An aspartate on a helix of the target, a bacterial regulatory protein, stood out in an otherwise largely hydrophobic site, where it met two arginines and a tryptophan of a 79-residue minibinder. All structures and effects described here came from computational prediction, and real binding may differ.

Target sequence: MLNIGYGNIVPLNRIIAIVSSDSAPIKRMIHEGQKTGKLVDATYGRKTRSVVITDSGHIVLSAFTADSLAKRADGSYNESNSRKSDD

Starting binder: MLRDLFLAFKPHFKQVKKLHRKKGMSPKELLKYFRKATRKDGLWMSRRISKRMINAIAALPGDDDDDDELLDAFIAVAA

Here is the predicted structure of the unmutated complex.
């Protein structure tokens, strides 16, 4: 589970990618989400620093940096299976 | 939306294919490289999707000038 702000908790297996607001295609992704009604604004009016893309096609805006969210996503390794898959 | 996401990661996908072809890096080594390289650019892709994409890239024919094959592979693994 990844907290992306304001009680928005997304299962990690539903997240495709997290993109920094500095990435070149970010404006197109946000624009498409607005047009399709699949944009979720979790910034509380603060500056958007990252975008979380889910497998449902939703785009979630976060005031957390992409690096901060990535650290939390990678640090949440205990949310995955407790068994190793190579056994 | 997947096309724009692909474009954000495309340089890294191309580098993975190059490292596989030139250095014979294993999928595990490529995945570790890919995840570290993307983090430096402010990008993160889920481990599951990254692993599937790395394996798909390793299975591609070896021509690096056909971005449509990379795009098709990404759409298939992200779907």
């Amino acid at each position: 589970m990844l907290n992306i702000g304001y009680g928005n908790i997304v299962p990690l297996n539903r997240i495709i990618a997290i993109v920094s607001s500095d990435s070149a295609p970010i404006k197109r992704m946000i624009h498409e989400g607005q047009k399709t009604g699949k944009l979720v604004d979790a910034t509380y009016g603060r500056k958007t620093r990252s975008v979380v893309i889910t497998d449902s096609g939703h785009i979630v805006l976060s005031a957390f940096t992409a690096d901060s969210l990535a650290k939390r996503a990678d640090g949440s390794y205990n949310e995955s299976n407790s068994r190793k898959s190579d056994d | 939306m997947l096309r724009d996401l692909f474009l954000a990661f495309k340089p890294h996908f191309k580098q993975v294919k190059k490292l596989h072809r030139k250095k014979g890096m294993s999928p595990k080594e490529l995945l570790k490289y890919f995840r570290k390289a993307t983090r430096k650019d402010g990008l993160w892709m889920s481990r599951r999707i990254s692993k599937r994409m790395i394996n798909a890239i390793a299975a591609l024919p070896g021509d690096d000038d056909d971005d449509d094959e990379l795009l098709d592979a990404f759409i298939a693994v992200a779907a």

That aspartate, target D74, formed salt bridges with binder R35 and R39 and a hydrogen bond with binder W44. The backbone from binder G42 to S46 paired with the edge of the target's sheet, while the binder's first helix lay across target A17, M29 and I53. Below, target residues are labelled as such and all others are the binder's. The parent is the best design at each point.

## Variant 1

The D4H, L7E, A79Q variant, modelled with the target, was seemingly a stronger binder. In the first helix, D4 had formed a salt bridge with target R28 but lay near the like charge of target E32. H4 packed against both and hydrogen-bonded to the glutamate, plausibly relieving repulsion. E7 reached target P25, A8 gained target I26 and F9 gained target V19, while Q79 made no lasting contact. This variant became the parent.

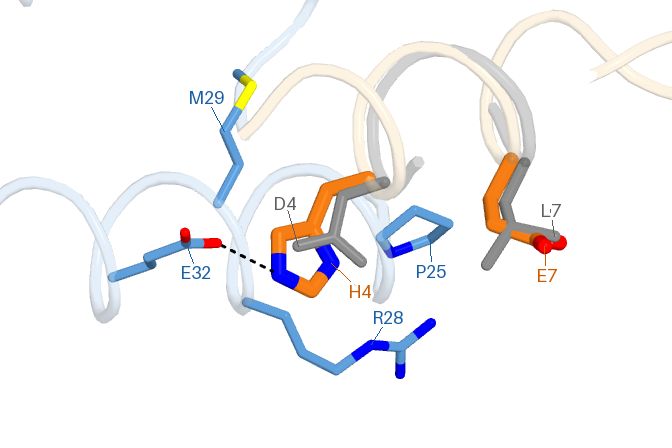
D4H and L7E near target P25, R28, M29 and E32, with old side chains gray, new ones orange and target residues blue. Each close-up shows one of several predicted models, with close polar atoms joined by dashes; the text follows the consensus of the predictions, so the two can differ.

## Variant 2

With E7P, M45S and S46D, the binder was predicted to bind far less strongly. P7 still touched target P25, and D46 kept the backbone bond to target I16, but M1 and H4 lost contacts with target E32. Proline lacks the amide hydrogen that a helix uses and may have disturbed this one.

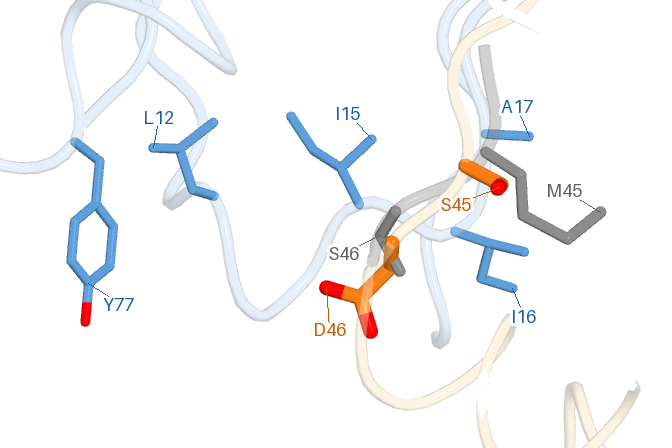
S46D and M45S near target I15, I16 and A17.

## Variant 3

One would expect the T38S, D63S, L70K, A78V variant to bind more tightly than the parent. In the fourth helix, A78 had only grazed target I16, whereas the larger valine packed against it. The other positions stayed clear of the target, so added hydrophobic contact was a plausible, though unisolated, cause. All four substitutions were carried forward.

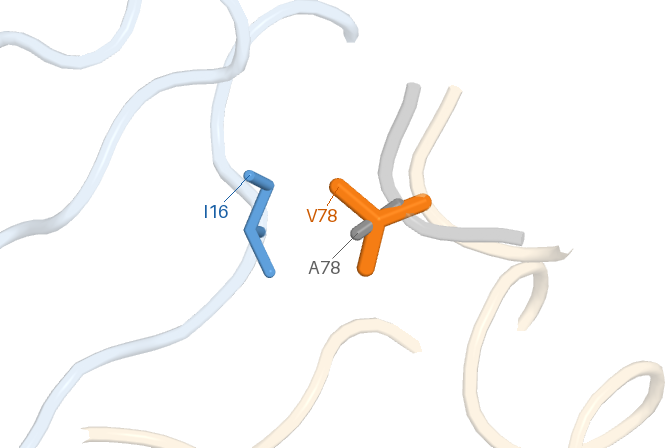
A78V beside target I16.

## Variant 4

The predicted interface with K22R, K36R and S46N was about as good as the parent's. Neither arginine engaged the target. In the loop after the binder's strand, N46 kept the backbone bond to target I16, packed on that residue and hydrogen-bonded to the backbone of target I15. Despite these additions, the parent was retained.

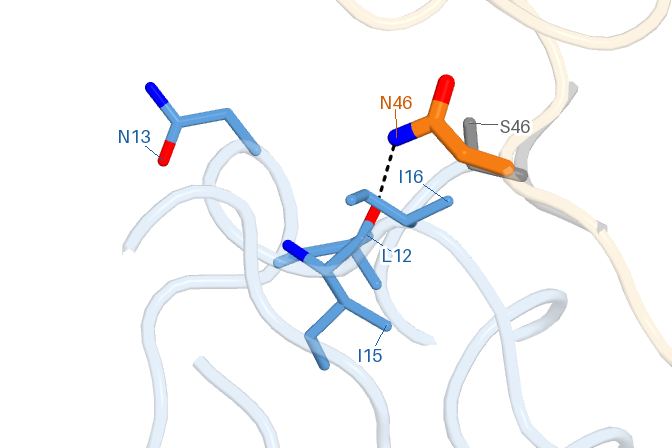
S46N near target I15 and I16.

## Variant 5

Against the parent, the M1Y, H4M, R47S variant was computed to bind far more weakly. Y1 gave up target M29 and I59 for target I53 and the backbone of target D55. M4 lost the hydrogen bond to target E32, and S47 lost one to target N78. Contacts from E7, A8 and F9 also disappeared, suggesting a less well seated first helix.

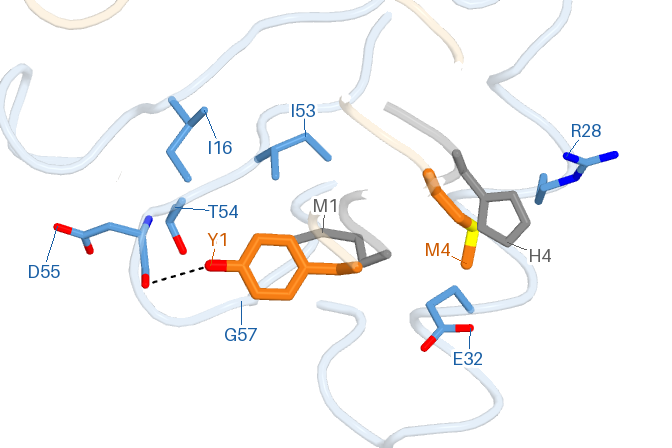
M1Y and H4M near target R28, E32, I53, D55 and G57.

## Variant 6

The complex bearing H4L, K17L, S46N and K51R was predicted to be much looser. Leucine cannot hydrogen-bond through its side chain, and L4 retained only target R28, losing target M29 and E32. N46 added bonds to the target's backbone, while L17 and R51 made no lasting contact. Since S46N had been tolerated before, H4L was the likeliest cause.

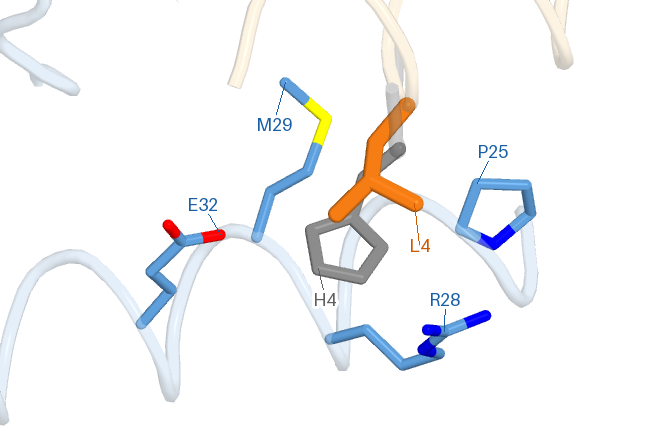
H4L near target R28, M29 and E32.

## Variant 7

The L5G, A8Y, I49R variant appeared in modelling to be a weaker binder. Glycine all but removed the packing of L5 on target A17 and I53. The bulky Y8 reached target A24, M29 and I53, and R49 formed a salt bridge with target D55. The binder shifted, however, and M1 and H4 lost packing, which the new contacts apparently did not repay.

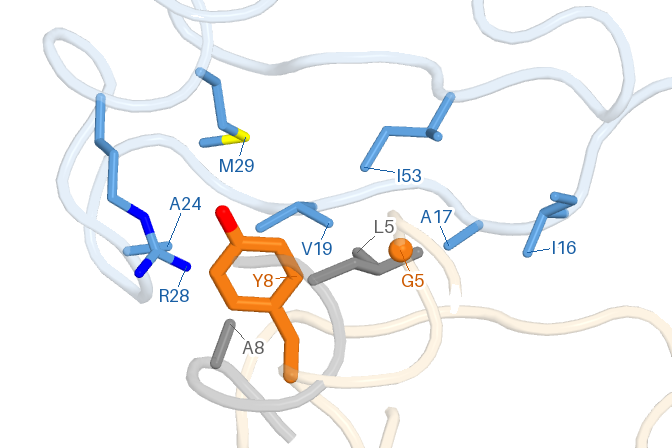
A8Y and L5G near target A17, A24, M29 and I53.

## Variant 8

Given H4D, E29Q and A58L, the binder was expected to bind less strongly. D4 regained its salt bridge with target R28 but gave up the bond to target E32, and the contacts that E7, A8 and F9 had gained in variant 1 vanished. Positions 29 and 58 did not engage the target, which pointed to histidine suiting position 4 better than aspartate.

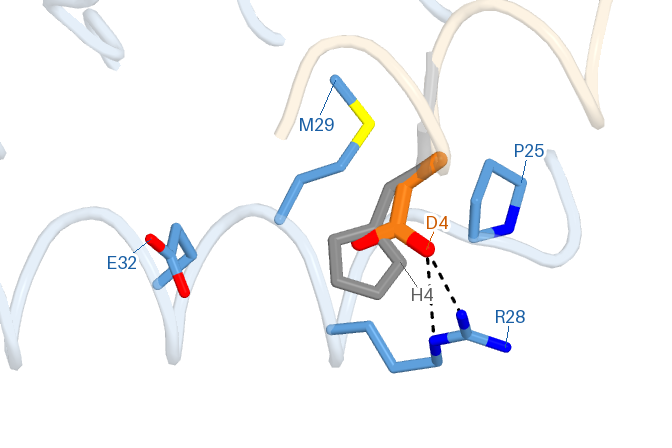
H4D near target R28, M29 and E32.

## Variant 9

One would expect tighter binding from the F13L, E29Q, S46N variant. N46 again added packing on target I16 and a bond to the backbone of target I15, while L13 and Q29 made no lasting contact. The same additions had brought no gain in variant 4, so contacts alone did not explain the result. This variant became the parent.

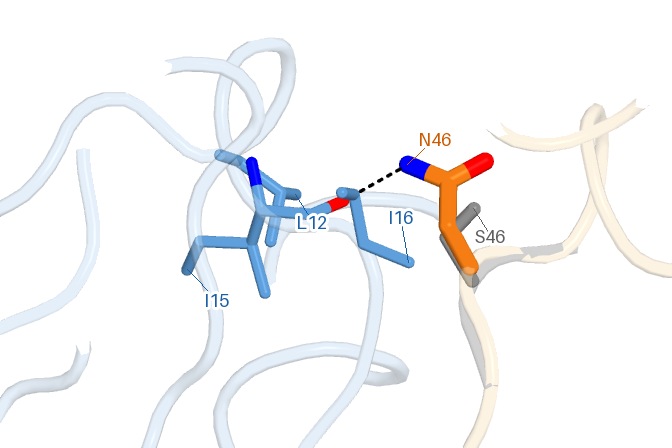
S46N beside target L12, I15 and I16.

## Variant 10

With S50A, K51R and A58I, the computed interface was roughly equal to the parent's. All three positions lay in the third helix and had no sustained contact with the target before or after. The parent was kept.

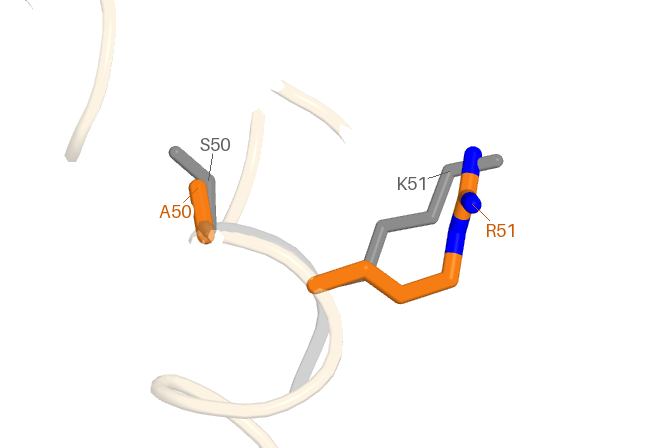
S50A and K51R, with no target residue near enough to be drawn.

## Variant 11

Set against the parent, the E7P, R39Q, M45L, V78Y variant was predicted to bind far more weakly. In the second helix, R39 had bridged target D67 and D74, but neutral glutamine kept only a hydrogen bond to the former. P7 lost target P25, and Y78 lost target I16, although L45 gained it. The missing salt bridges and the helical proline could both have contributed.

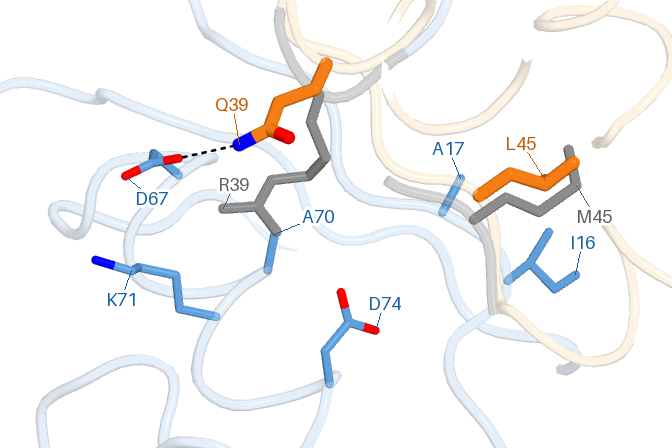
R39Q and M45L near target I16, D67, A70 and D74.

## Variant 12

The modelled complex with M1P, H4D and N46A was looser than the parent's. P1 kept target I59 but lost target M29 and the backbone bond to target E32. D4 again exchanged its bond to that glutamate for a salt bridge with target R28. A46 retained only backbone pairing, so each substitution had removed something.

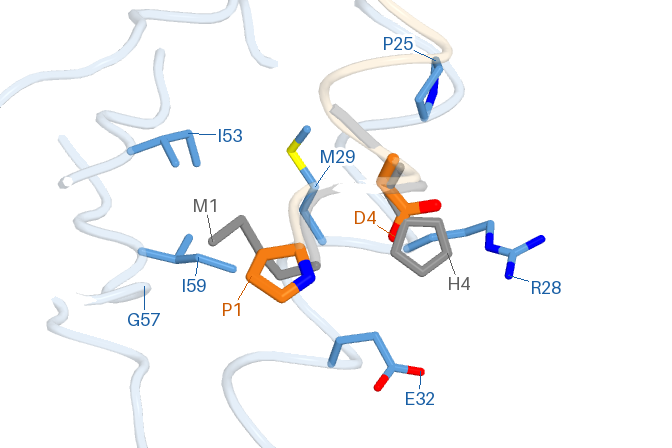
M1P and H4D near target R28, M29, E32 and I59.

## Variant 13

The H4R, L43W, M45W variant was, as modelled, a much weaker binder. R4 formed a salt bridge with target E32 but approached the like charge of target R28, mirroring the difficulty with aspartate. Both tryptophans in the binder's strand gained packing on target A17, while F9 lost it, perhaps through crowding.

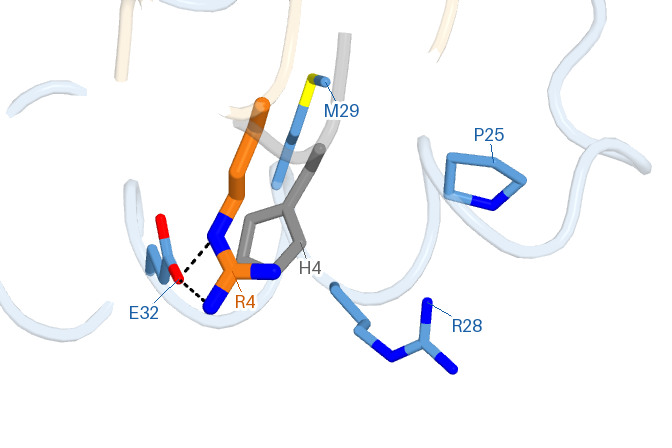
H4R near target R28 and E32.

## Variant 14

Substituted with M1F, L5P and M45I, the binder was predicted to bind much less strongly. F1 moved from target M29, E32 and I59 to target I53 and G57. P5 lost target A17 and M29, and H4 lost its hydrogen bond, consistent with a disturbed first helix. I45, like the methionine, scarcely met the target.

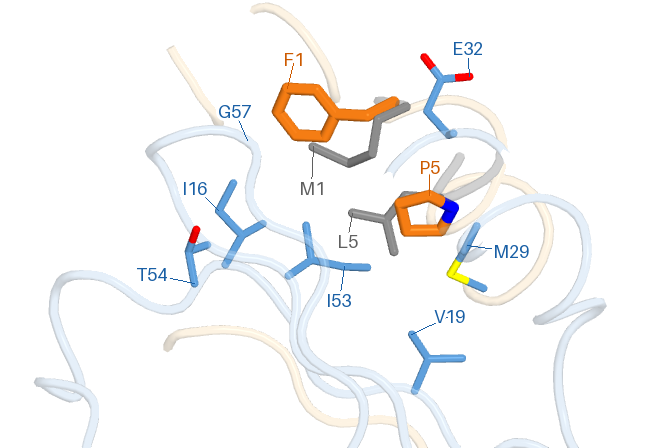
M1F and L5P near target M29, E32, I53 and G57.

## Variant 15

One would expect the H4D, N46P, I49T variant to bind far more weakly than the parent. D4 again favored target R28 over target E32. P46 lost the hydrogen bonds to target I15 and I16, as might follow from proline's rigid backbone and missing amide hydrogen. The smaller, polar T49 no longer packed on target I16.

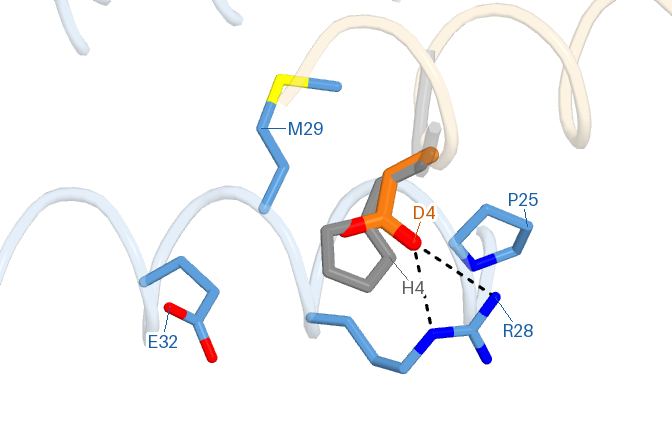
H4D beside target P25, R28, M29 and E32.

## Variant 16

The predicted interface with M1V, H4V and E7M was far poorer than the parent's. V1 kept the backbone bond to target E32 but lost target M29. V4 offered packing without a hydrogen bond, and M7 lost target P25. Valine's low helix propensity may have added to these losses.

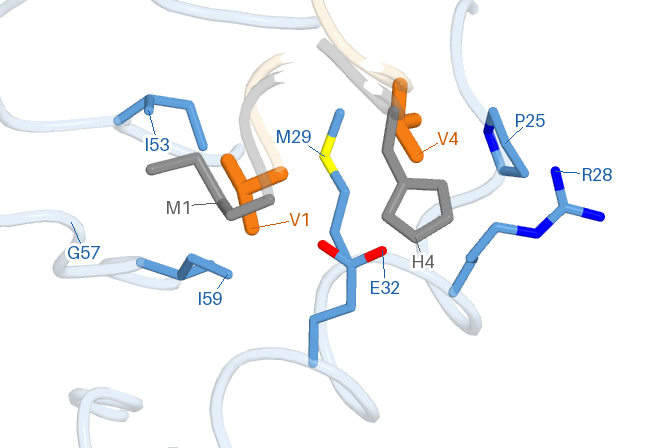
M1V and H4V near target R28, M29, E32 and I59.

## What the target favored

Variant 9, which also carried the substitutions of variants 1 and 3, was the best design and was predicted to bind far more strongly than the starting binder.

Final sequence: MLRHLFEAFKPHLKQVKKLHRKKGMSPKQLLKYFRKASRKDGLWMNRRISKRMINAIAALPGSDDDDDEKLDAFIAVVQ

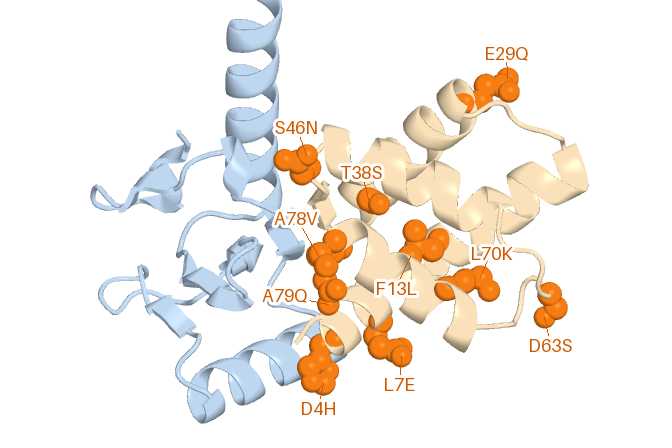
The final complex, with the target pale blue, the binder pale orange and side chains that differ from the start as orange spheres.

The predictions favored a first helix with flexible methionine at position 1 and hydrophobic L5, A8 and F9 against target A17, V19, I26, M29 and I53, with E7 beside target P25. Between the opposite charges of target R28 and E32, they favored histidine at position 4, which could both pack and hydrogen-bond. Every variant that replaced it with a charged or nonpolar residue fared worse, though none did so in isolation.

Along the target's sheet, the favored design kept backbone pairing through G42, W44 and N46, with hydrophobic I49 and V78 on target I16. Positive R35 and R39 matched the acidic patch of target D67 and D74, beside the large aromatic W44. The roles of R35 and W44 were inferred from contacts alone, since neither was substituted.

The predictions argued against proline in the first helix or at position 46, glycine at position 5, aromatic residues at position 1 and loss of the charge at position 39. New contacts generally did not pay when they came at the expense of the first helix's fit.